# Side-chain chemistry at a nanobody interface with ribosomal protein eL18

A binder at this site must cover hydrophobic side chains that lie among charged ones, while offering partners to the polar groups it shields from water. The target is large ribosomal subunit protein eL18 from unclassified Candidatus Bathyarchaeota, and the binder is a 122-residue nanobody. All structures and outcomes are computed predictions, and none has been confirmed by experiment.

Target sequence: MSPRRIRSTNPELVRLIRLLKKKARENSAAIWRDLAERLSKPKRRRIAVNLSRLNRYTKGDDTVVVPGKVLGAGSIDHPVKVAAFAFSEQARLKIIKAKGKCITIPELIEMNPKGTNVKIIG

Starting nanobody: AVQLQASGGGFVQPGGSLRLSCAASGFTSGSYGSGWFRQAPGKEREFVSYISSSGDMTYYEDSVKGRFTISRDNSKNTVYLQMNSLRAEDTATYYCAALPLEGSSYYPPIYWGQGTQVTVSS

Computed backbone of the complex, before any changes:
Amino acid sequence: MSPRRIRSTNPELVRLIRLLKKKARENSAAIWRDLAERLSKPKRRRIAVNLSRLNRYTKGDDTVVVPGKVLGAGSIDHPVKVAAFAFSEQARLKIIKAKGKCITIPELIEMNPKGTNVKIIG
Amino acid sequence: AVQLQASGGGFVQPGGSLRLSCAASGFTSGSYGSGWFRQAPGKEREFVSYISSSGDMTYYEDSVKGRFTISRDNSKNTVYLQMNSLRAEDTATYYCAALPLEGSSYYPPIYWGQGTQVTVSS
């Protein structure tokens, strides 16, 4: 893969990265540009965040975005609205059991175009 | 298009039994985990039970353990919730959910079915 451009066979990832760059400009919101850069890295260097890490760095009703995959290792004991590129099955189950929400990154942008009070985990 | 159809709700006396079904279309058999959630009027949706895509792992909310049994029949692409020893507090709209194993930020992390009403009353 080339570090200069998006080199992915996943058209959904390519579309997401382009959307993030567009929304960063439109809303003067550097957070979306930062996410676009993180998601543009080669797949082997993309981050994975487990629930224990989410649990440690969040409080109830926080909104967070993960520029990568959320894994089901560990536990989460309070409601968090989590946006991510991907979620494992266990991660989604444990988040909704804790009365949290799993959403897409485009959904997060629509709800919070400037990214105010959104925490990046990862 | 992915669709989940919940059925099997109804009126039952305390101590009675019901069996809910969640038939899925648009999913490959075995490519999703599935669960049941319920919502009483004026309350938040709460977790009831979950079964993994393989069927090897099951989870239950503490208040239903020993009374409810989740199962799946992958030949029918259907998930079941056998509800025994029903109580008035089990009265709610029951929703099935599907958690696909694969996903990106453009696919919903969780698909929700329409609800089926369960009413437990003497």
């Amino acid at each position: 893969m080339s570090p200069r451009r998006i080199r992915s066979t996943n058209p959904e990832l390519v579309r997401l990265i382009r959307l993030l760059k567009k929304k960063a400009r439109e809303n003067s919101a550097a957070i979306w540009r930062d996410l676009a850069e993180r998601l543009s890295k080669p797949k082997r260097r993309r981050i994975a965040v487990n629930l224990s890490r989410l649990n440690r760095y969040t409080k109830g009703d926080d909104t967070v975005v993960v520029p990568g995959k959320v894994l089901g290792a560990g536990s989460i004991d309070h409601p968090v609205k989590v946006a991510a590129f991907a979620f494992s099955e266990q991660a989604r189950l444990k988040i909704i059991k804790a009365k949290g929400k799993c959403i897409t990154i485009p959904e997060l942008i629509e709800m919070n175009p400037k990214g105010t009070n959104v925490k990046i985990i990862g | 298009a992915v669709q989940l159809q919940a059925s099997g709700g109804g009126f039952v006396q305390p101590g009675g039994s019901l069996r809910l079904s969640c038939a899925a279309s648009g999913f490959t058999s075995g490519s999703y985990g599935s669960g049941w959630f319920r919502q009483a009027p004026g309350k938040e949706r709460e977790f009831v039970s979950y079964i993994s895509s393989s069927g090897d792992m099951t989870y239950y909310e503490d208040s239903v353990k020993g009374r409810f049994t989740i199962s799946r029949d992958n030949s029918k692409n259907t998930v079941y919730l056998q509800m025994n020893s029903l109580r008035a507090e089990d009265t709610a709209t029951y929703y099935c959910a599907a958690l696909p194993l694969e996903g990106s930020s453009y696919y919903p992390p969780i698909y929700w079915g329409q609800g089926t009403q369960v009413t437990v009353s003497s």

Numbering is sequential along each chain and follows no antibody scheme. Each candidate mutates the baseline, the best nanobody so far, and is compared with it.

## 1. Gly33→Glu/Leu101→Glu/Ser105→Tyr

Gly33 in CDR1 grazes target Glu89, and Leu101 in CDR3 grazes target Glu89 and Arg92. Ser105, also in CDR3, rests against target Phe85, and their backbones share a hydrogen bond. The combination is predicted to be damaging. No reliable binding mode emerges, but the added acids may be repelled by Glu89, or tyrosine may crowd Phe85.

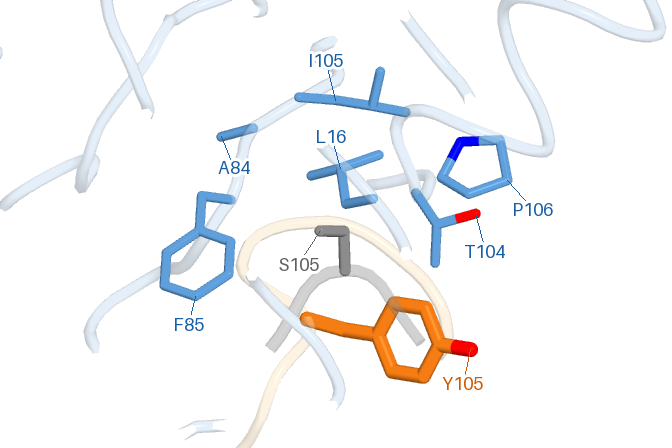
Ser105→Tyr is overlaid near target Leu16 and Phe85, with the old side chain gray, the new one orange and target residues blue. These views use one predicted model apiece and draw its polar contacts as dashes; the description keeps to bonds found in a majority of the models.

## 2. Gly103→Leu/Ser105→Gly

In CDR3, Gly103 makes marginal contact with target Ala86, while Ser105 pairs with the backbone of target Phe85. Replacing both is predicted to be damaging, and the nanobody's placement becomes uncertain. Moving glycine's flexibility along the loop may disturb that pairing.

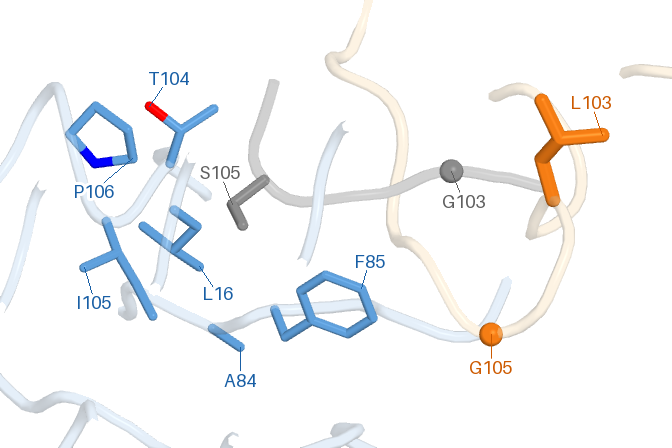
Gly103→Leu/Ser105→Gly is overlaid near target Ala84, Phe85 and Thr104.

## 3. Gly33→Asn/Ser105→Gln

Neutral amides replace the glycine near target Glu89 and the serine against target Phe85. This candidate is predicted to be damaging and yields no dependable complex. Since it adds no charge, extra bulk or altered backbone preferences are plausible causes.

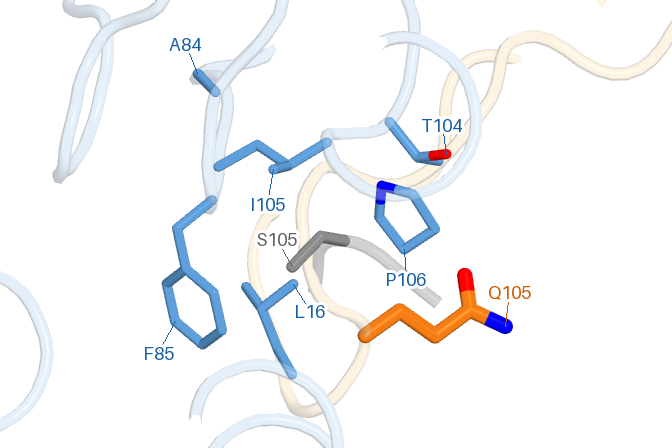
Ser105→Gln is overlaid beside target Leu16, Phe85 and Pro106.

## 4. Pro100→Tyr/Pro109→Asn

Both CDR3 prolines hydrogen-bond through their backbones to target Arg92, and Pro109 also lies against target Phe87, Cys102, Ile103 and Thr104. The predicted effect is damaging, with the new contacts unresolved. Proline restricts the backbone, so these rings may help aim the loop's carbonyls at the arginine.

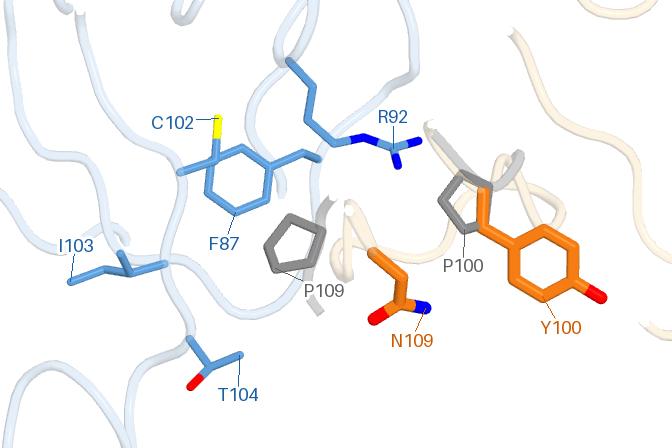
Pro100→Tyr/Pro109→Asn is overlaid near target Phe87, Arg92 and Cys102.

## 5. Tyr50→Asp/Gly103→Ser

Tyr50 in CDR2 hydrogen-bonds to target Glu89 and leans on target Leu93, whereas Gly103 only brushes target Ala86. These mutations are predicted to be damaging, so the starting design remains the baseline. The geometry is uncertain, but aspartate would remove aromatic cover and put a negative charge near Glu89.

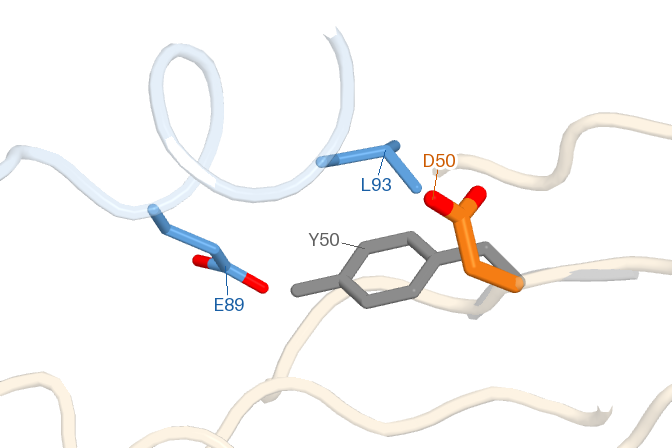
Tyr50→Asp is overlaid beside target Glu89 and Leu93.

## 6. Pro109→Tyr/Ile110→Thr

Pro109 sits against target Phe87, Arg92 and the stretch from Cys102 to Thr104. Its CDR3 neighbor Ile110 touches target Ile96 and Cys102. The pair is predicted to be strongly advantageous, and this candidate becomes the baseline.

The nanobody shifts. Tyr109 keeps the backbone bond to target Arg92, lies along target Ile103 and hydrogen-bonds to target Thr104 and Glu107, while Thr110 still meets target Ile96. Binder Tyr107 now engages target Arg92 and the Phe87 backbone, and framework Phe37 reaches target Lys97, although binder Ser105 and Tyr106 lose their hold. Tyrosine's broad ring and polar tip may suit this mixed surface, but neither mutation can be credited alone.

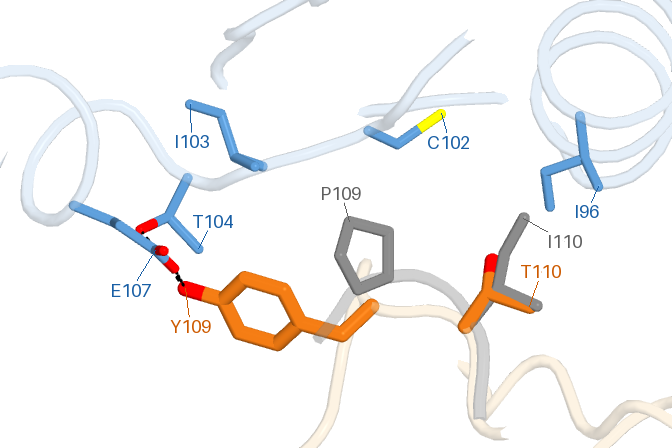
Pro109→Tyr/Ile110→Thr is overlaid near target Ile96, Ile103, Thr104 and Glu107.

## 7. Ser105→Pro/Tyr106→Phe

Neither CDR3 residue contacts the target consistently in the baseline. The mutations are predicted to be tolerated, with essentially no net change, and are not carried forward.

In a shifted pose, Pro105 meets target Glu12 and Phe85, and Phe106 settles against target Glu12, Arg15, Leu16 and Pro106. Binder Ser104 and Tyr109 gain hydrogen bonds. However, binder Phe37, Phe47 and Tyr50 lose packing against target Lys97, Leu93 and Glu89, respectively, which may cancel the gains.

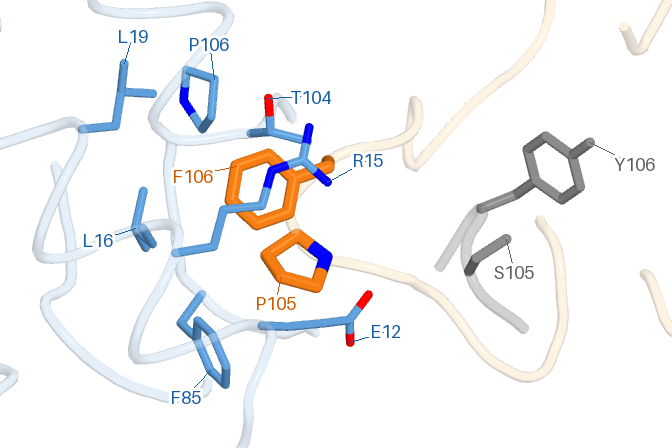
Ser105→Pro/Tyr106→Phe is overlaid near target Glu12, Arg15, Leu16 and Phe85.

## 8. Leu101→Ala/Tyr109→Pro

Leu101 lightly touches target Glu89 and Arg92, while Tyr109 hydrogen-bonds to target Arg92, Thr104 and Glu107. This candidate is predicted to be severely damaging and has no well-defined pose. Restoring proline removes the aromatic ring and hydroxyl, and alanine may deprive the loop of internal support.

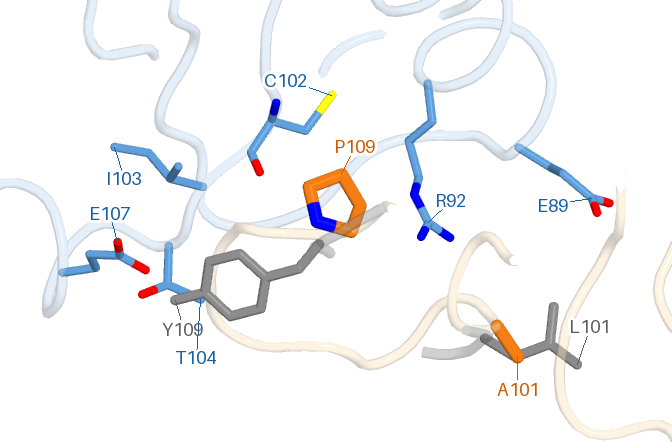
Leu101→Ala/Tyr109→Pro is overlaid near target Glu89, Arg92, Thr104 and Glu107.

## 9. Pro100→Gln/Pro108→Asp/Tyr109→Arg

These CDR3 residues all direct backbone hydrogen bonds to target Arg92. Pro108 also covers target Phe87 and Cys102, and joins Tyr109 against target Ile103 and Thr104. Their replacement is predicted to be highly damaging. No trustworthy contacts result, but losing the prolines probably loosens the loop, and charges would be costly to bury on this largely nonpolar patch.

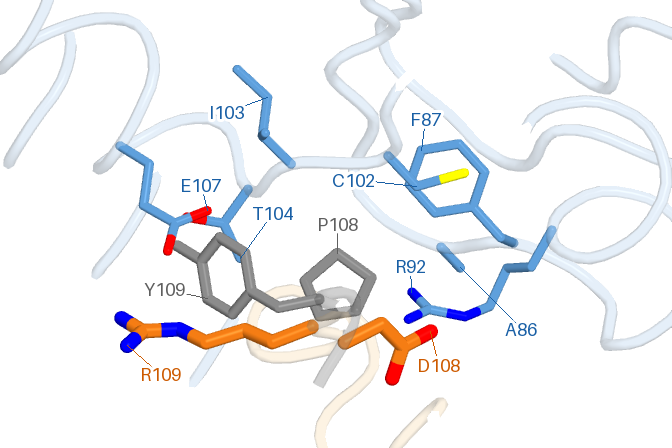
Pro108→Asp/Tyr109→Arg is shown with target Phe87, Arg92, Cys102 and Glu107.

## 10. Gly30→Ser/Leu101→Ala/Tyr109→Pro

Gly30 in CDR1 has no lasting target contact. Its mutation joins those of candidate 8, at the leucine near target Arg92 and the tyrosine along target Ile103. The prediction is again severely damaging, without a credible pose. Serine offers no evident rescue, which points to the shared CDR3 mutations as the likely cause.

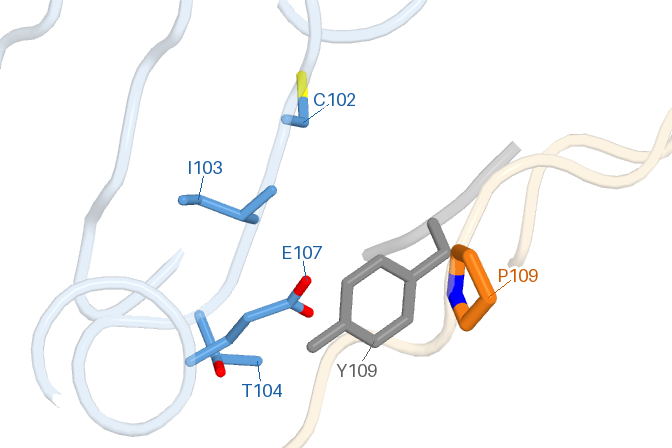
Tyr109→Pro is overlaid beside target Ile103, Thr104 and Glu107.

## 11. Pro108→Ser/Tyr109→Asp

Pro108 covers target Phe87 and Cys102, and Tyr109 hydrogen-bonds to target Thor104 and Glu107. Small polar replacements are predicted to be very damaging. The complex cannot be modelled with confidence, but lost ring packing and repulsion between aspartate and target Glu107 could both contribute.

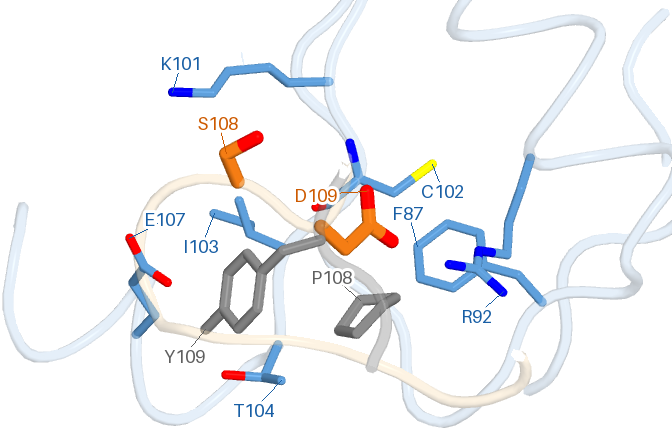
Pro108→Ser/Tyr109→Asp is overlaid near target Phe87, Cys102 and Glu107.

## 12. Leu99→Ile/Leu101→Ile

Leu99 in CDR3 rests against target Arg92 and Ile96, while Leu101 skims target Glu89 and Arg92. The exchange is predicted to be severely damaging and leaves the binding mode unresolved. Isoleucine matches leucine in size but branches closer to the backbone, suggesting that shape matters at one or both positions.

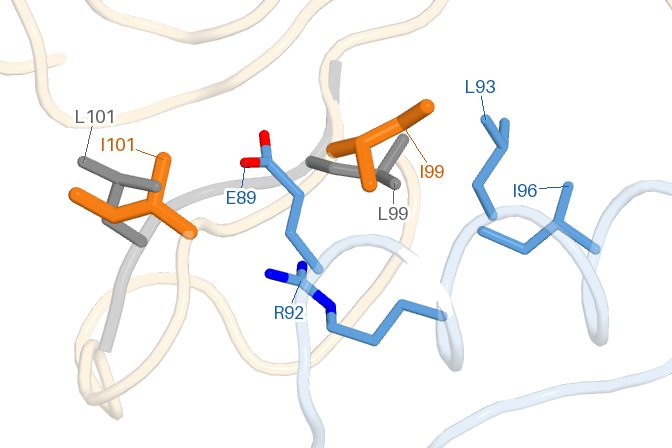
Leu99→Ile/Leu101→Ile is overlaid near target Glu89, Arg92, Leu93 and Ile96.

## 13. Gly103→Gln/Tyr106→Phe/Tyr107→Glu

In the baseline CDR3, Gly103 and Tyr106 lack stable target contacts, while Tyr107 lies against target Arg92 and hydrogen-bonds to the backbone of target Phe87. Together the mutations are predicted to be advantageous, and all three enter the baseline.

The pose adjusts, and Gln103 takes over the bond to Phe87 while touching target Ala86. Phe106 lies against target Arg15, Leu16 and Pro106, whereas binder Glu107 scarcely reaches target Thr104. Binder Ser104, Ser105 and Tyr109 gain contacts with target Glu12, Phe85 and Ala84, respectively, as binder Phe37 and Pro108 give up some packing. The benefit may come from CDR3 spreading across more of the site.

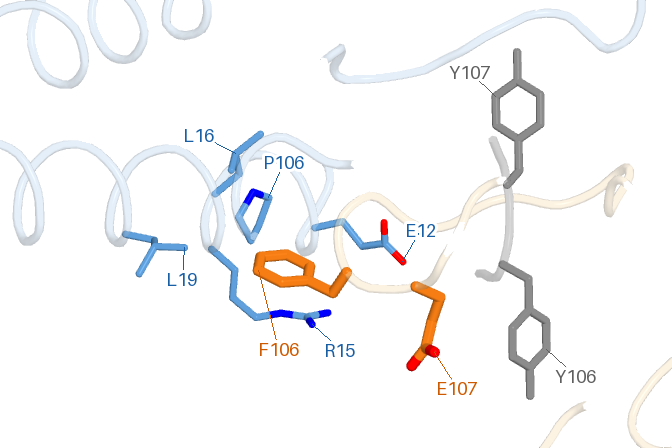
Tyr106→Phe/Tyr107→Glu is overlaid near target Arg15, Leu16 and Pro106.

## 14. Ser53→Pro/Ser105→Thr

Ser53 in CDR2 is just within reach of target Glu89. Ser105 now hydrogen-bonds to target Glu12 and the backbone of target Phe85. A severely damaging effect is predicted, with no reliable placement. Proline may distort CDR2 as it removes a backbone hydrogen-bond donor, or threonine's branch may fit poorly beside Phe85.

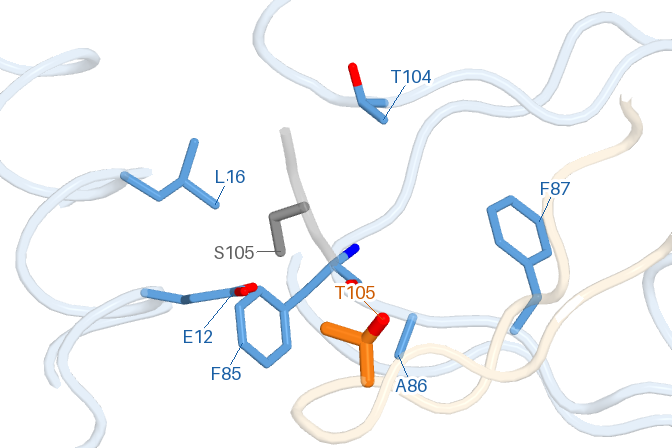
Ser105→Thr is overlaid beside target Glu12, Leu16 and Phe85.

## 15. Ser52→Met/Ser104→Thr/Ser105→Asp

Ser52 in CDR2 grazes target Glu89. In CDR3, Ser104 and Ser105 hydrogen-bond to target Glu12, and Ser105 also bonds to the backbone of target Phe85. This set is predicted to be highly damaging.

Met52, Thr104 and Asp105 touch target Glu89, Glu12 and Phe85, respectively, and binder Ser53 gains a hydrogen bond to Glu89. The hydrogen bonds of the CDR3 serines disappear, however. That loss, with a new acid near Glu12, probably outweighs the gains.

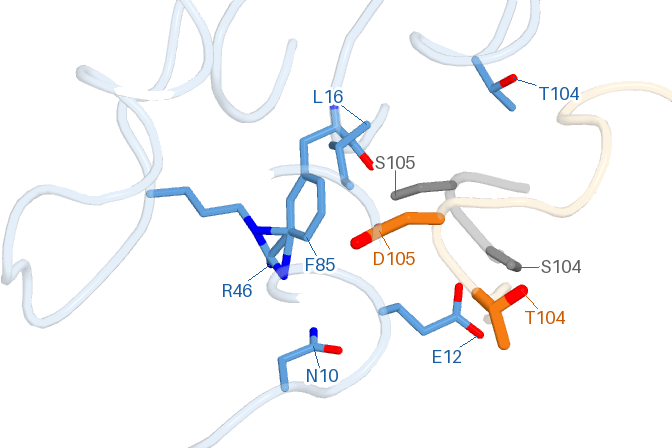
Ser104→Thr/Ser105→Asp is shown with target Glu12, Leu16 and Phe85.

## 16. Ser52→Thr/Ser105→Pro

Ser52 lies at the fringe of target Glu89, and Ser105 bridges target Glu12 and Phe85 through hydrogen bonds. The mutations are predicted to be strongly advantageous, and both join the baseline.

Thr52 remains a marginal contact, but neighboring Ser53 gains a hydrogen bond to Glu89. Pro105 nestles against Glu12 and Phe85, where its compact ring may steady the loop. Proline here brings no net gain in candidate 7, so the benefit may depend on the surrounding loop or on Thr52.

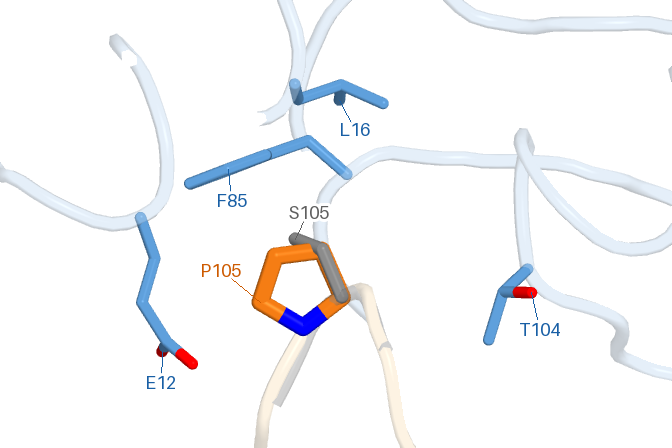
Ser105→Pro is shown with target Glu12, Leu16, Phe85 and Thr104.

## 17. Phe106→Arg/Tyr109→Arg

Phe106 covers target Glu12, Arg15, Leu16 and Pro106. Tyr109 now lies among target Ala86, Phe87 and Cys102 to Thr104, hydrogen-bonding to target Arg92 and the backbones of target Ala84 and Phe85. The arginines are predicted to be severely damaging.

Arg106 forms a salt bridge with Glu12 but sits near the like charge of Arg15 and loses the ring's packing. Arg109 retains many of tyrosine's contacts, though not the bond to Arg92, and binder Leu99 parts from target Leu93. The salt bridge apparently cannot repay these costs.

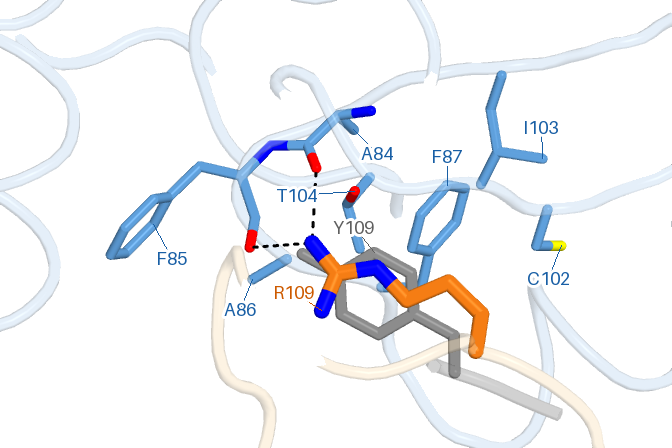
Tyr109→Arg is shown with target Ala84, Phe85, Phe87 and Cys102.

## 18. Tyr50→Phe/Leu99→Gln

Tyr50 hydrogen-bonds to target Glu89 and touches target Leu93, while Leu99 lies against target Arg92 and Leu93. This pair is predicted to be very damaging, and the baseline stands. The new contacts are uncertain, but phenylalanine lacks the hydroxyl that suits Glu89, and glutamine may be too polar for Leu93.

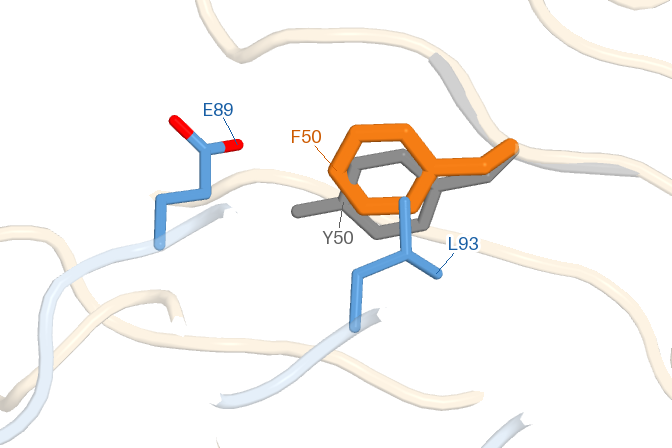
Tyr50→Phe is overlaid beside target Glu89 and Leu93.

## The final design and what the target favors

Candidate 16 is the best design overall, with a predicted interface far better than that of the start. It carries Ser52→Thr/Gly103→Gln/Ser105→Pro/Tyr106→Phe/Tyr107→Glu/Pro109→Tyr/Ile110→Thr.

Final sequence: AVQLQASGGGFVQPGGSLRLSCAASGFTSGSYGSGWFRQAPGKEREFVSYITSSGDMTYYEDSVKGRFTISRDNSKNTVYLQMNSLRAEDTATYYCAALPLEQSPFEPYTYWGQGTQVTVSS

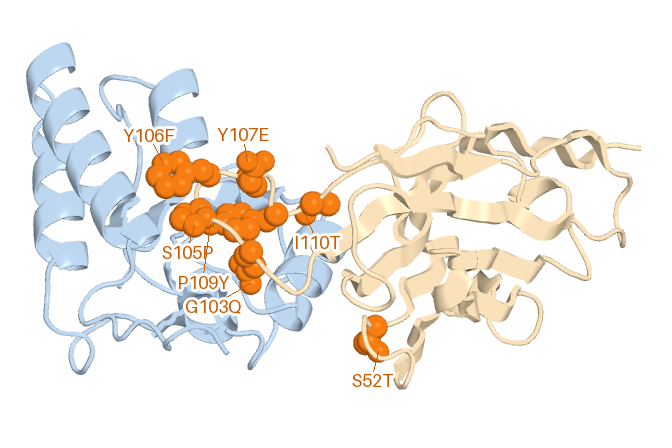
The whole final complex shows the target in pale blue, the binder in pale orange and side chains that differ from the start as orange spheres.

Because every candidate combines mutations, preferences at single positions are inferences. The predictions favor a CDR3 anchored by aromatic rings, with Phe106 against target Arg15, Leu16 and Pro106, and Tyr109 against target Phe87 and Cys102 to Thr104. They also favor neutral hydrogen-bond donors: Tyr109 and Gln103 for the target backbone between Ala84 and Phe87, and Ser104 for target Glu12. Prolines appear to shape this loop, with Pro100 presenting its backbone to target Arg92 and Pro105 fitting beside target Phe85.

Along the target helix from Glu89 to Lys97, the favored design places Tyr50 and Ser53 as donors to Glu89, and Tyr50, Tyr59 and Leu99 over Leu93. Framework Phe37 and Phe47 cover target Ile96 and Lys97, and framework Glu44 forms a salt bridge with nearby target Lys99.

The predictions disfavor combinations that put charges at binder positions 50, 105, 106 or 109, strip the hydroxyl from Tyr50, or replace Leu99, Pro100, Leu101 or Pro108. Despite its many charges, this site is predicted to prefer mostly neutral side chains that fit its shape and satisfy its polar groups.